Designing a Minibinder for a DUF4142 Domain-Containing Protein

The target is a DUF4142 domain-containing protein from Sphingomonadales, possibly just one domain of it. The binding site spans several helices and a proline-rich loop.

Target sequence: MNRREVGLSLLGGAVAMGASTAALAQAAREPMCAAEREHATNTLKIGGLALRSSQLAQTKASGAKVKEFAGFEVAEQTTIAQILRESSGMNPPPPDAEERAAMARLTAANGSAFDAAYVAAQIDGHQKLLAVQERYLSAGRQPHMRHVAMLARGQIKEHLQLLEDLRGNA

Starting binder, 68 residues: SLEDLYDLLDMLLYKLMYYEVLDNGDDDDDDDDDDKKKKENKEMIKRLRKEIDALLPIIEERQAAEAA

Predicted complex (target, then binder):
Amino acid sequence: MNRREVGLSLLGGAVAMGASTAALAQAAREPMCAAEREHATNTLKIGGLALRSSQLAQTKASGAKVKEFAGFEVAEQTTIAQILRESSGMNPPPPDAEERAAMARLTAANGSAFDAAYVAAQIDGHQKLLAVQERYLSAGRQPHMRHVAMLARGQIKEHLQLLEDLRGNA
Amino acid sequence: SLEDLYDLLDMLLYKLMYYEVLDNGDDDDDDDDDDKKKKENKEMIKRLRKEIDALLPIIEERQAAEAA
Repeated sequence: MNRREVGLSLLGGAVAMGASTAALAQAAREPMCAAEREHATNTLKIGGLALRSSQLAQTKASGAKVKEFAGFEVAEQTTIAQILRESSGMNPPPPDAEERAAMARLTAANGSAFDAAYVAAQIDGHQKLLAVQERYLSAGRQPHMRHVAMLARGQIKEHLQLLEDLRGNA
Repeated sequence: SLEDLYDLLDMLLYKLMYYEVLDNGDDDDDDDDDDKKKKENKEMIKRLRKEIDALLPIIEERQAAEAA
């Protein structure tokens, strides 16, 4: 469904017409409610950074266990993104400026410094990604998306344990 | 610049991810024309991996040169 924010608010006075304009803009989409869209958007964005960071780590990481985790992350985040694309029609968004800066900092690091920076970034990203799943599960109603979020939550918790072990053994 | 190379790398990694997300199978020997889009997708993935592999040593060389 194609969304267009069109109407009188675009021609003269947006403030008084905001709520009416938002309602018209919703006509540009589909079977997804706002909670499902928020879940898919945030999961694809945060997971996308984690995925690209892990593609880099498969080559740049020095620790064998870090490389192994990166391989799991690439496969698992690719699968989640494929499921979300099939169910929502959304693709992973392009990197924003903050994500490009994060990738640049990671790319600039080498050896054990790369490994430490990668593990720390993955912990931070997984904590944010966990919050996204929990937020959706508190309000989301579509059974399919709820099942995706439940499975992702379990996977994220397991990954956080693996990452903490990597941080402790680095 | 080195920062430009970092941005290029992230864009290539993003594109690789994008096409891998589109590719939900490993049907490499499909002769059916109905799957032309899947074959083009797999060729793009192969090309992107080659470009990334070529870019990484260039970045390493520039890092070494700027550190000197």

The binder meets the site mainly through its first helix. Edited residues always belong to the binder, and each variant is compared with the baseline, the best design so far. All structures and outcomes here are computed, with no measured affinities behind them.

1. Does Tyr18Phe/Glu20Asn/Val21Leu help, hurt or make no difference? Tyr18 rests on target Asn91, Glu20 hydrogen-bonds to target Gln55 and Gln82, and Val21 sits against target Ala81, Gln82, Arg85 and Pro92. The prediction is neutral. Phe18 and Asn20 only graze the target, while Leu21 trades Arg85 for Thr78 and gains a backbone hydrogen bond with Gln82. Gains and losses may cancel, and the starting design remains the baseline.

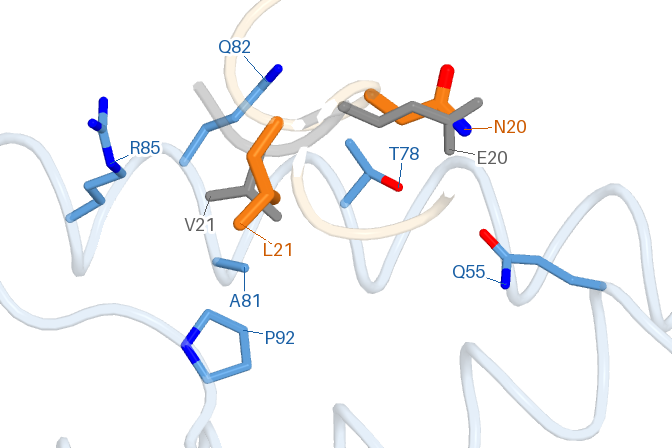
Val21Leu and Glu20Asn near target Gln55, Thr78 and Gln82, with old side chains gray, new ones orange and target residues blue. The close-ups each come from a single predicted structure, whose polar contacts are dashed; the text goes by what most predictions agree on, which may be fewer bonds.

2. Is Asp10Glu/Val21Leu/Asp23Ile predicted to bind more tightly than the baseline? Asp10 forms a salt bridge with target Arg52 and touches Met103, Val21 lies by target Ala81, and loop residue Asp23 has a backbone hydrogen bond with target Gln82. No, predicted binding is far weaker, and no reliable pose emerges. Leu21 was tolerated before, so suspicion falls on the longer acid at 10 or the lost aspartate at 23.

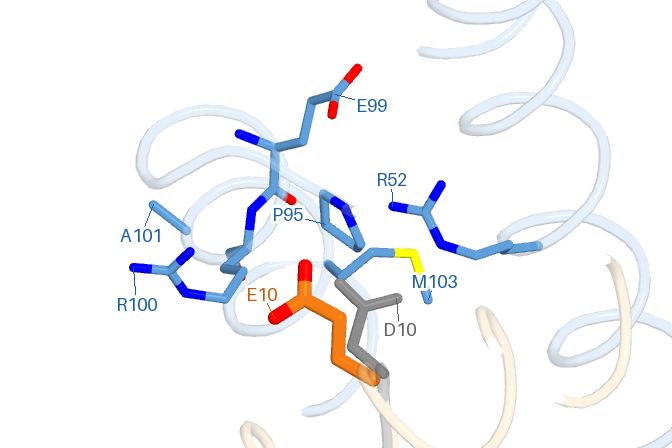
Asp10Glu overlaid on the baseline pose, near target Arg52, Arg100 and Met103.

3. Would Tyr6Phe/Leu16Lys be expected to bind more weakly or more strongly? Tyr6 lies across target Ala104, Thr107 and Ala108, and Leu16 leans on target Gln55. Much more weakly, the prediction says, with no dependable placement. Losing the tyrosine hydroxyl could matter, as could bringing a positive charge to an arginine-bearing surface, but the two effects cannot be separated.

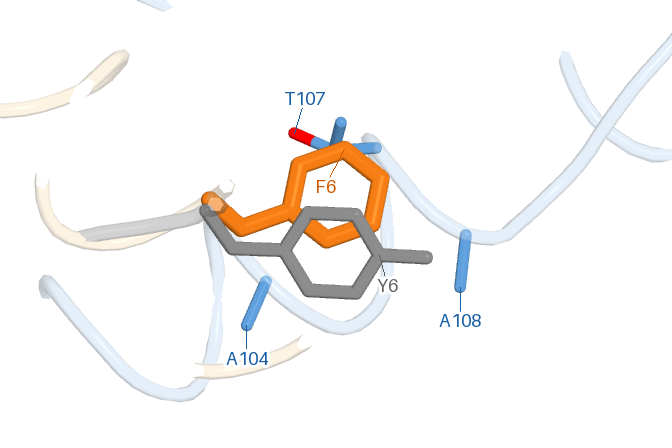
Tyr6Phe overlaid on the baseline pose, beside target Ala104, Thr107 and Ala108.

4. Is Tyr6Lys/Asp10Glu helpful, harmful or neutral? It replaces the ring on target Ala104 and the acid paired with target Arg52. It is predicted to hurt badly, and the binder's position is again uncertain. Lysine plausibly covers a patch of small side chains less well than a flat ring, though Glu10 also appeared in an earlier variant that fared poorly.

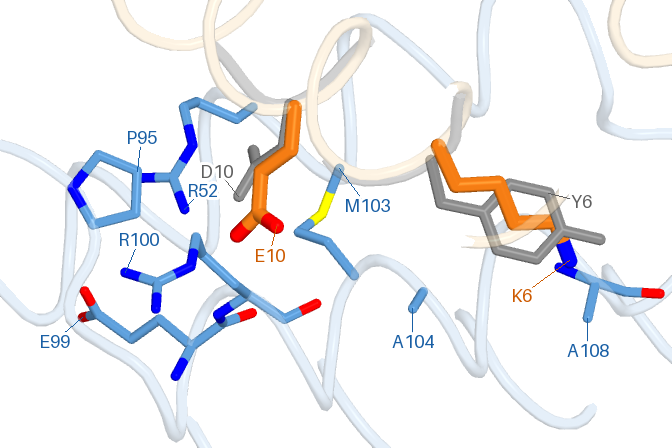
Asp10Glu and Tyr6Lys overlaid on the baseline pose, near target Arg52, Met103 and Ala104.

5. Does Leu16Val/Tyr18Met/Leu56Glu tighten predicted binding? Leu16 and Tyr18 touch target Gln55 and Asn91, and the binder's Leu56, on its second helix, touches target Thr59. No, modelled binding is far weaker. The binder adopts another pose, in which none of the new residues holds a lasting contact. Trimming or charging the leucines may remove packing that anchors the helices.

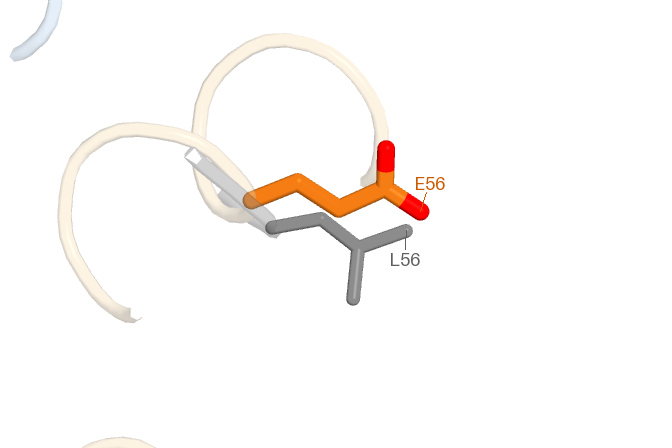
Leu56Glu with the earlier binder overlaid on the variant's pose, where no target residue is near enough to draw.

6. Would computed binding be weaker or stronger with Met11Asp/Val21Ile? Met11 has no stable target contact, while Val21 sits among target Ala81, Gln82, Arg85 and Pro92. Stronger, by prediction. Asp11 forms a salt bridge with target Arg100, which also engages the binder's Asp7 and Asp10. Ile21 lets go of Arg85, keeps the other three and adds a backbone hydrogen bond with Gln82. Charge pairing and a fuller hydrophobic fit could both contribute, and both edits enter the baseline.

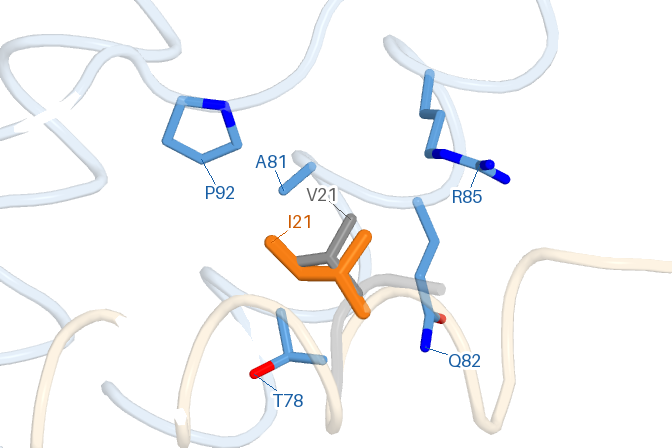
Val21Ile among target Ala81, Gln82, Arg85 and Pro92.

7. Does Met17Glu/Glu20Thr help, hurt or neither? Met17 nestles against target Gly48, Leu51, Arg52 and Pro92, and Glu20 bonds to target Gln55 and Gln82. Neither, in the model. Glu17 loses Gly48 but pairs with Arg52, and Thr20 exchanges the hydrogen bonds for contact with target Thr78. The binder's Asp10 loses both its salt bridges, so the charge pairing seems merely to have moved. The baseline stays.

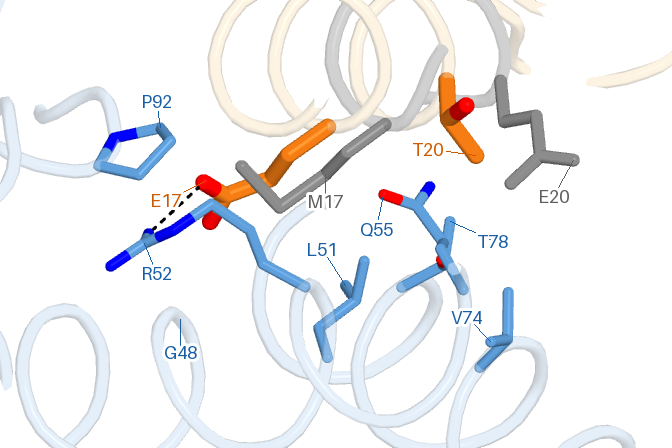
Met17Glu and Glu20Thr near target Leu51, Arg52, Gln55 and Thr78.

8. Is Asp7Glu/Leu9Val expected to grip more tightly? Asp7 has a backbone hydrogen bond with target Arg100, and Leu9 touches target Thr107. No, predicted binding is about as tight, so neither edit is kept. Glu7 only brushes Arg100, while Val9 still reaches Thr107, suggesting that a smaller hydrophobic side chain suffices there.

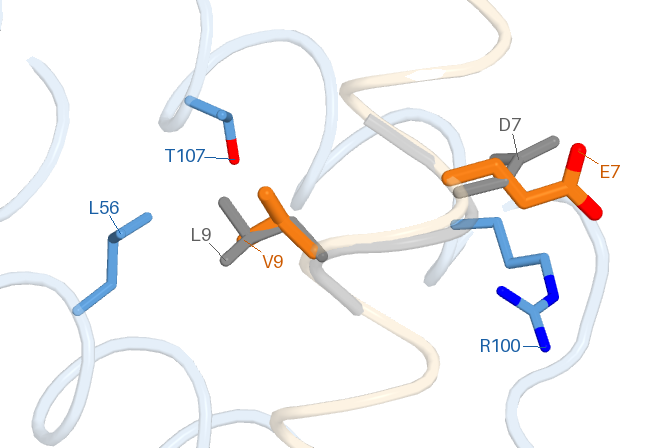
Leu9Val and Asp7Glu near target Leu56, Arg100 and Thr107.

9. Would Tyr6Pro/Ile21Tyr weaken or strengthen modelled binding? Tyr6 covers target Ala104, Thr107 and Ala108, and Ile21 meets target Ala81, Gln82 and Pro92. The prediction is much weaker. Pro6 retains only Ala104, and proline tends to disturb helices. Tyr21 reaches target Leu51 and Thr78 but loses Gln82, perhaps because its ring is too bulky.

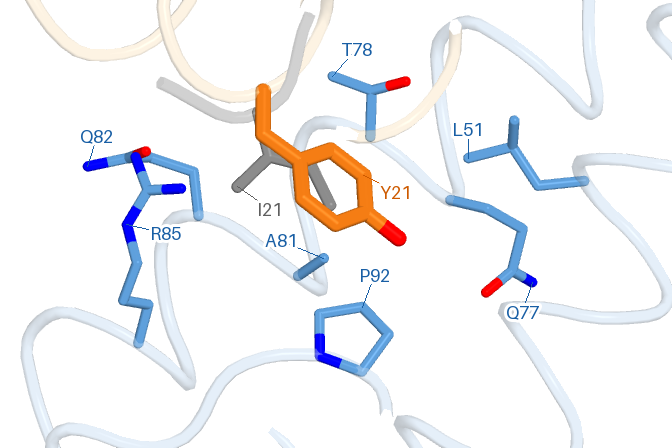
Ile21Tyr among target Leu51, Thr78, Ala81, Gln82 and Pro92.

10. Is Met17Gln/Glu20Thr/Asp26Val a help, a harm or neutral? Met17 lies against target Gly48 and Arg52, Glu20 bonds to target Gln55 and Gln82, and Asp26 pairs with target Arg85. The computed effect is neutral, leaving the baseline in place. Gln17 preserves methionine's packing and hydrogen-bonds to Arg52 and the Gly48 backbone. Thr20 bonds to Gln55 and touches target Thr78. These gains may offset Val26 leaving the target and the binder's Asp10 releasing Arg52.

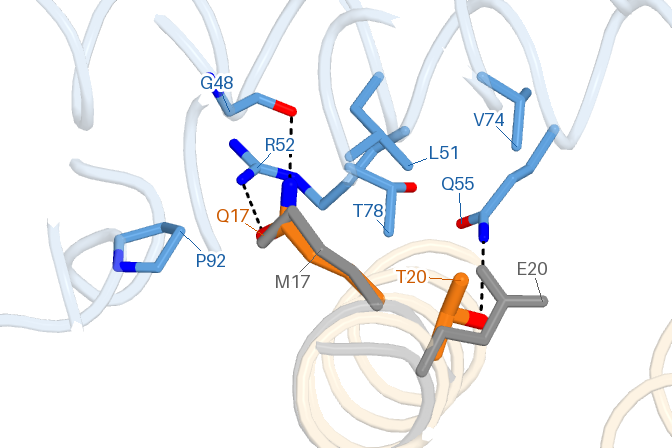
Met17Gln and Glu20Thr near target Gly48, Arg52, Gln55 and Thr78.

11. Is Tyr6Ile/Tyr18Ser/Ile21His predicted to bind more tightly? Tyr6 spans its patch around target Thr107, Tyr18 now just skims target Asn91, and Ile21 packs by target Gln82. No, far less tightly in the model. Ile6 misses target Ala108, Ser18 makes no lasting contact, and His21 shifts its packing from Gln82 to Thr78 while keeping the backbone bond. Reduced coverage at 6 or a ring at 21 could explain the drop.

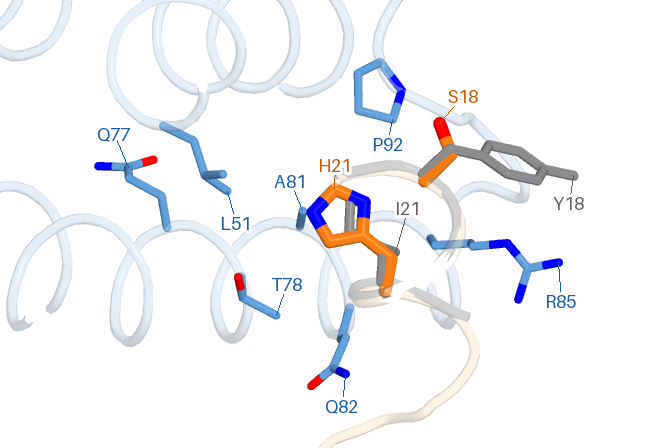
Ile21His and Tyr18Ser near target Thr78, Ala81, Gln82 and Pro92.

12. Would Tyr14Phe/Glu20Val come out weaker or stronger in the prediction? Tyr14 lies against target Arg52 and the prolines from Pro92 to Pro95, hydrogen-bonding to the Pro92 backbone, and Glu20 bonds to target Gln55 and Gln82. Probably neither: the predictions are roughly equal, and the baseline holds. Phe14 keeps all the packing without the hydrogen bond, and Val20 touches only target Thr78. The ring at 14 appears to matter more than its hydroxyl.

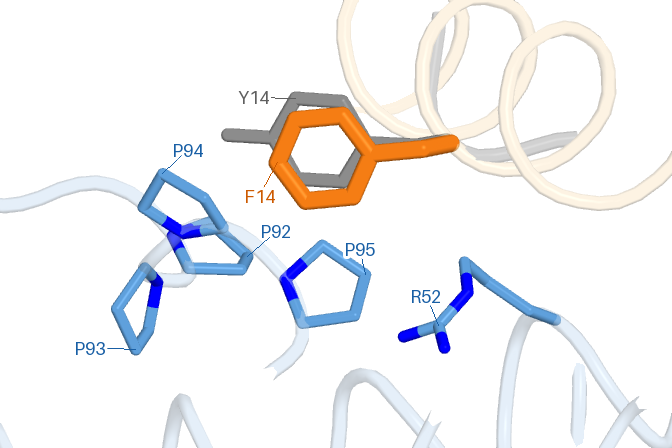
Tyr14Phe against target Arg52, Pro92, Pro93, Pro94 and Pro95.

13. Does Ile21Ala/Leu22Ala/Leu56Gln help, hurt or change little? Ile21 contacts target Ala81, Gln82 and Pro92, Leu22 grazes target Arg85, and the binder's Leu56 rests on target Thr59. Little change is predicted, and the edits are set aside. Ala21 loses Gln82, but Ala22 settles against Arg85 and the binder's Gln56 hydrogen-bonds to Thr59. Position 21 seems to accept shrinking more readily than a ring.

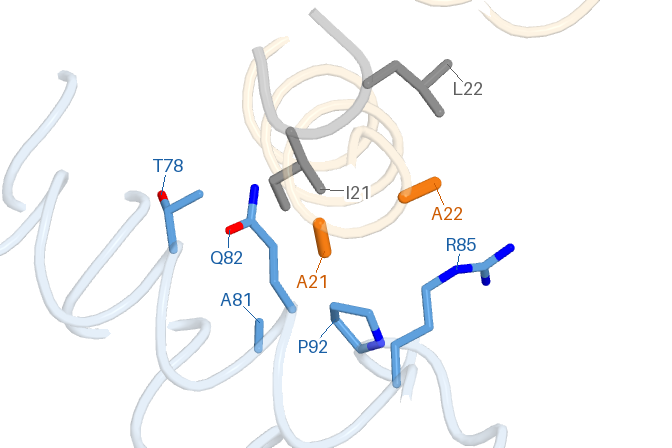
Ile21Ala and Leu22Ala near target Ala81, Arg85 and Pro92.

14. Is Asp10His/Gly25Tyr expected to bind more tightly than the baseline? Asp10 pairs with target Arg52 and Arg100 and touches Met103, while Gly25 hardly reaches target Gln82 and Glu86. No, modelled binding is similar, so the baseline stands. His10 packs against target Met103 and Ala104 and hydrogen-bonds to Thr107, and Tyr25 rests on Gln82. These contacts may compensate for the salt bridges lost at binder positions 10 and 11.

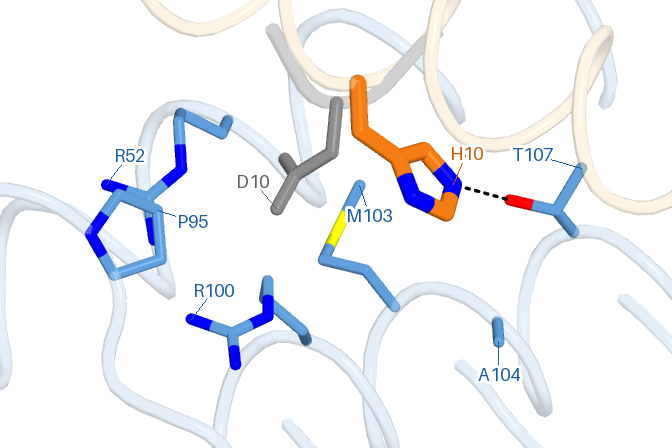
Asp10His near target Arg52, Arg100, Met103, Ala104 and Thr107.

15. Would Leu9Val/Asp10Ser/Glu20Thr be predicted to bind more weakly or more strongly? Leu9 touches target Thr107, Asp10 pairs with target Arg52 and Arg100, and Glu20 bonds to target Gln55 and Gln82. More strongly, by prediction. Val9 stays on Thr107, Ser10 scarcely touches the target, and Thr20 bonds to Gln55 while packing against Thr78. The binder's Leu13 gains target Leu56 and Met103, and its Asp53 bonds to target Thr59. Smaller side chains may let the helices seat better, though no single edit can be credited. All three join the baseline.

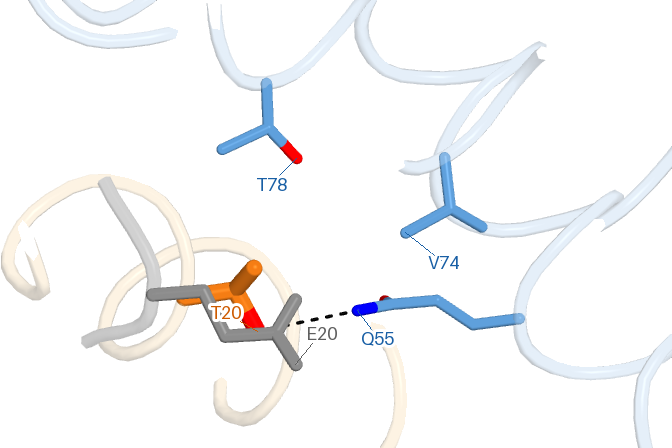
Glu20Thr beside target Gln55, Val74 and Thr78.

16. Is Met17Glu/Lys38Arg a gain, a loss or neither? Met17 contacts target Gly48, Leu51, Arg52 and Pro92, while Lys38 has no steady partner on the target. Neither is predicted, and the baseline is unchanged. Arg38 also stays clear of the target. Glu17 gains a salt bridge with Arg52 and gives up Gly48, apparently an even trade.

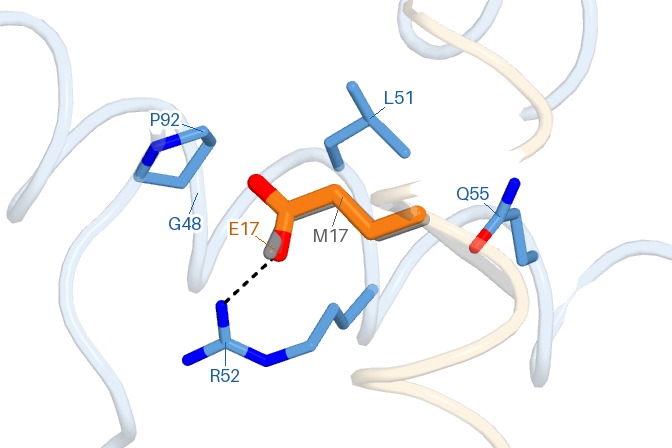
Met17Glu among target Gly48, Leu51, Arg52 and Pro92.

17. Does Met17Glu/Glu43Ala/Glu60Lys tighten the modelled hold? Met17 sits by target Leu51 and Arg52, Glu43 makes no stable target contact, and Glu60 touches target Asn110. No, the computed binding is about the same, and the edits are not kept. Glu17 again pairs with Arg52, and Ala43 remains out of contact. Lys60 still touches Asn110, which is uncharged and may be indifferent to the reversal.

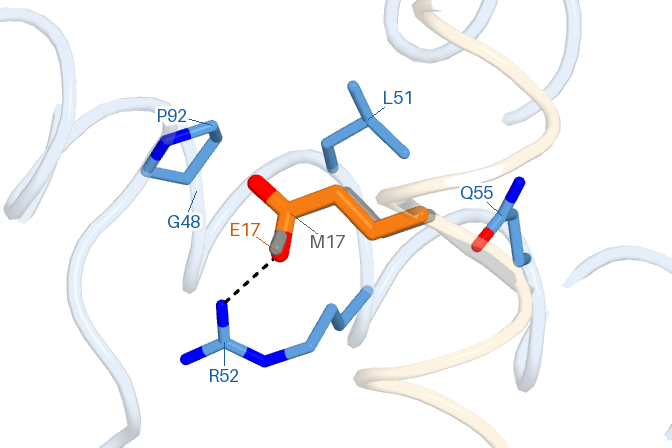
Met17Glu near target Leu51, Arg52, Gln55 and Pro92.

The best design overall is variant 15, carrying Leu9Val/Asp10Ser/Met11Asp/Glu20Thr/Val21Ile. It is predicted to bind better than the starting design, with a confidently modelled interface.

Final binder: SLEDLYDLVSDLLYKLMYYTILDNGDDDDDDDDDDKKKKENKEMIKRLRKEIDALLPIIEERQAAEAA

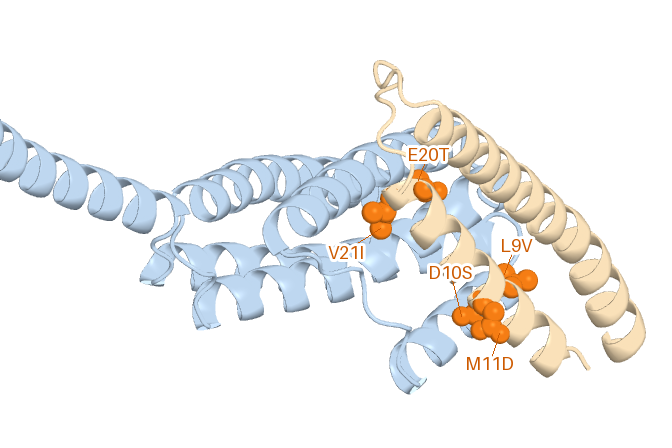
The final complex, with the target pale blue, the binder pale orange and side chains that differ from the start as orange spheres.

The predictions favor a first helix that lays aromatic and aliphatic side chains along this target. The binder's Tyr6 covers target Ala104, Thr107 and Ala108, its Leu13 and Leu16 flank target Gln55, and a ring at 14, tyrosine or phenylalanine, meets the proline loop. Position 17 suits a long side chain beside target Leu51 and Arg52, whether methionine, glutamine or glutamate, and 21 suits an aliphatic one such as isoleucine by target Ala81 and Pro92.

Around this core, the predictions favor aspartates at 7 and 11 facing target Arg100, compact residues at 9 and 10, and threonine at 20 between target Gln55 and Thr78. The second helix adds support along target Thr59 and Asn110. They argue against replacing Tyr6 or Leu16, placing glutamate at 10 or putting a ring at 21, although each of those warnings rests on variants with several edits.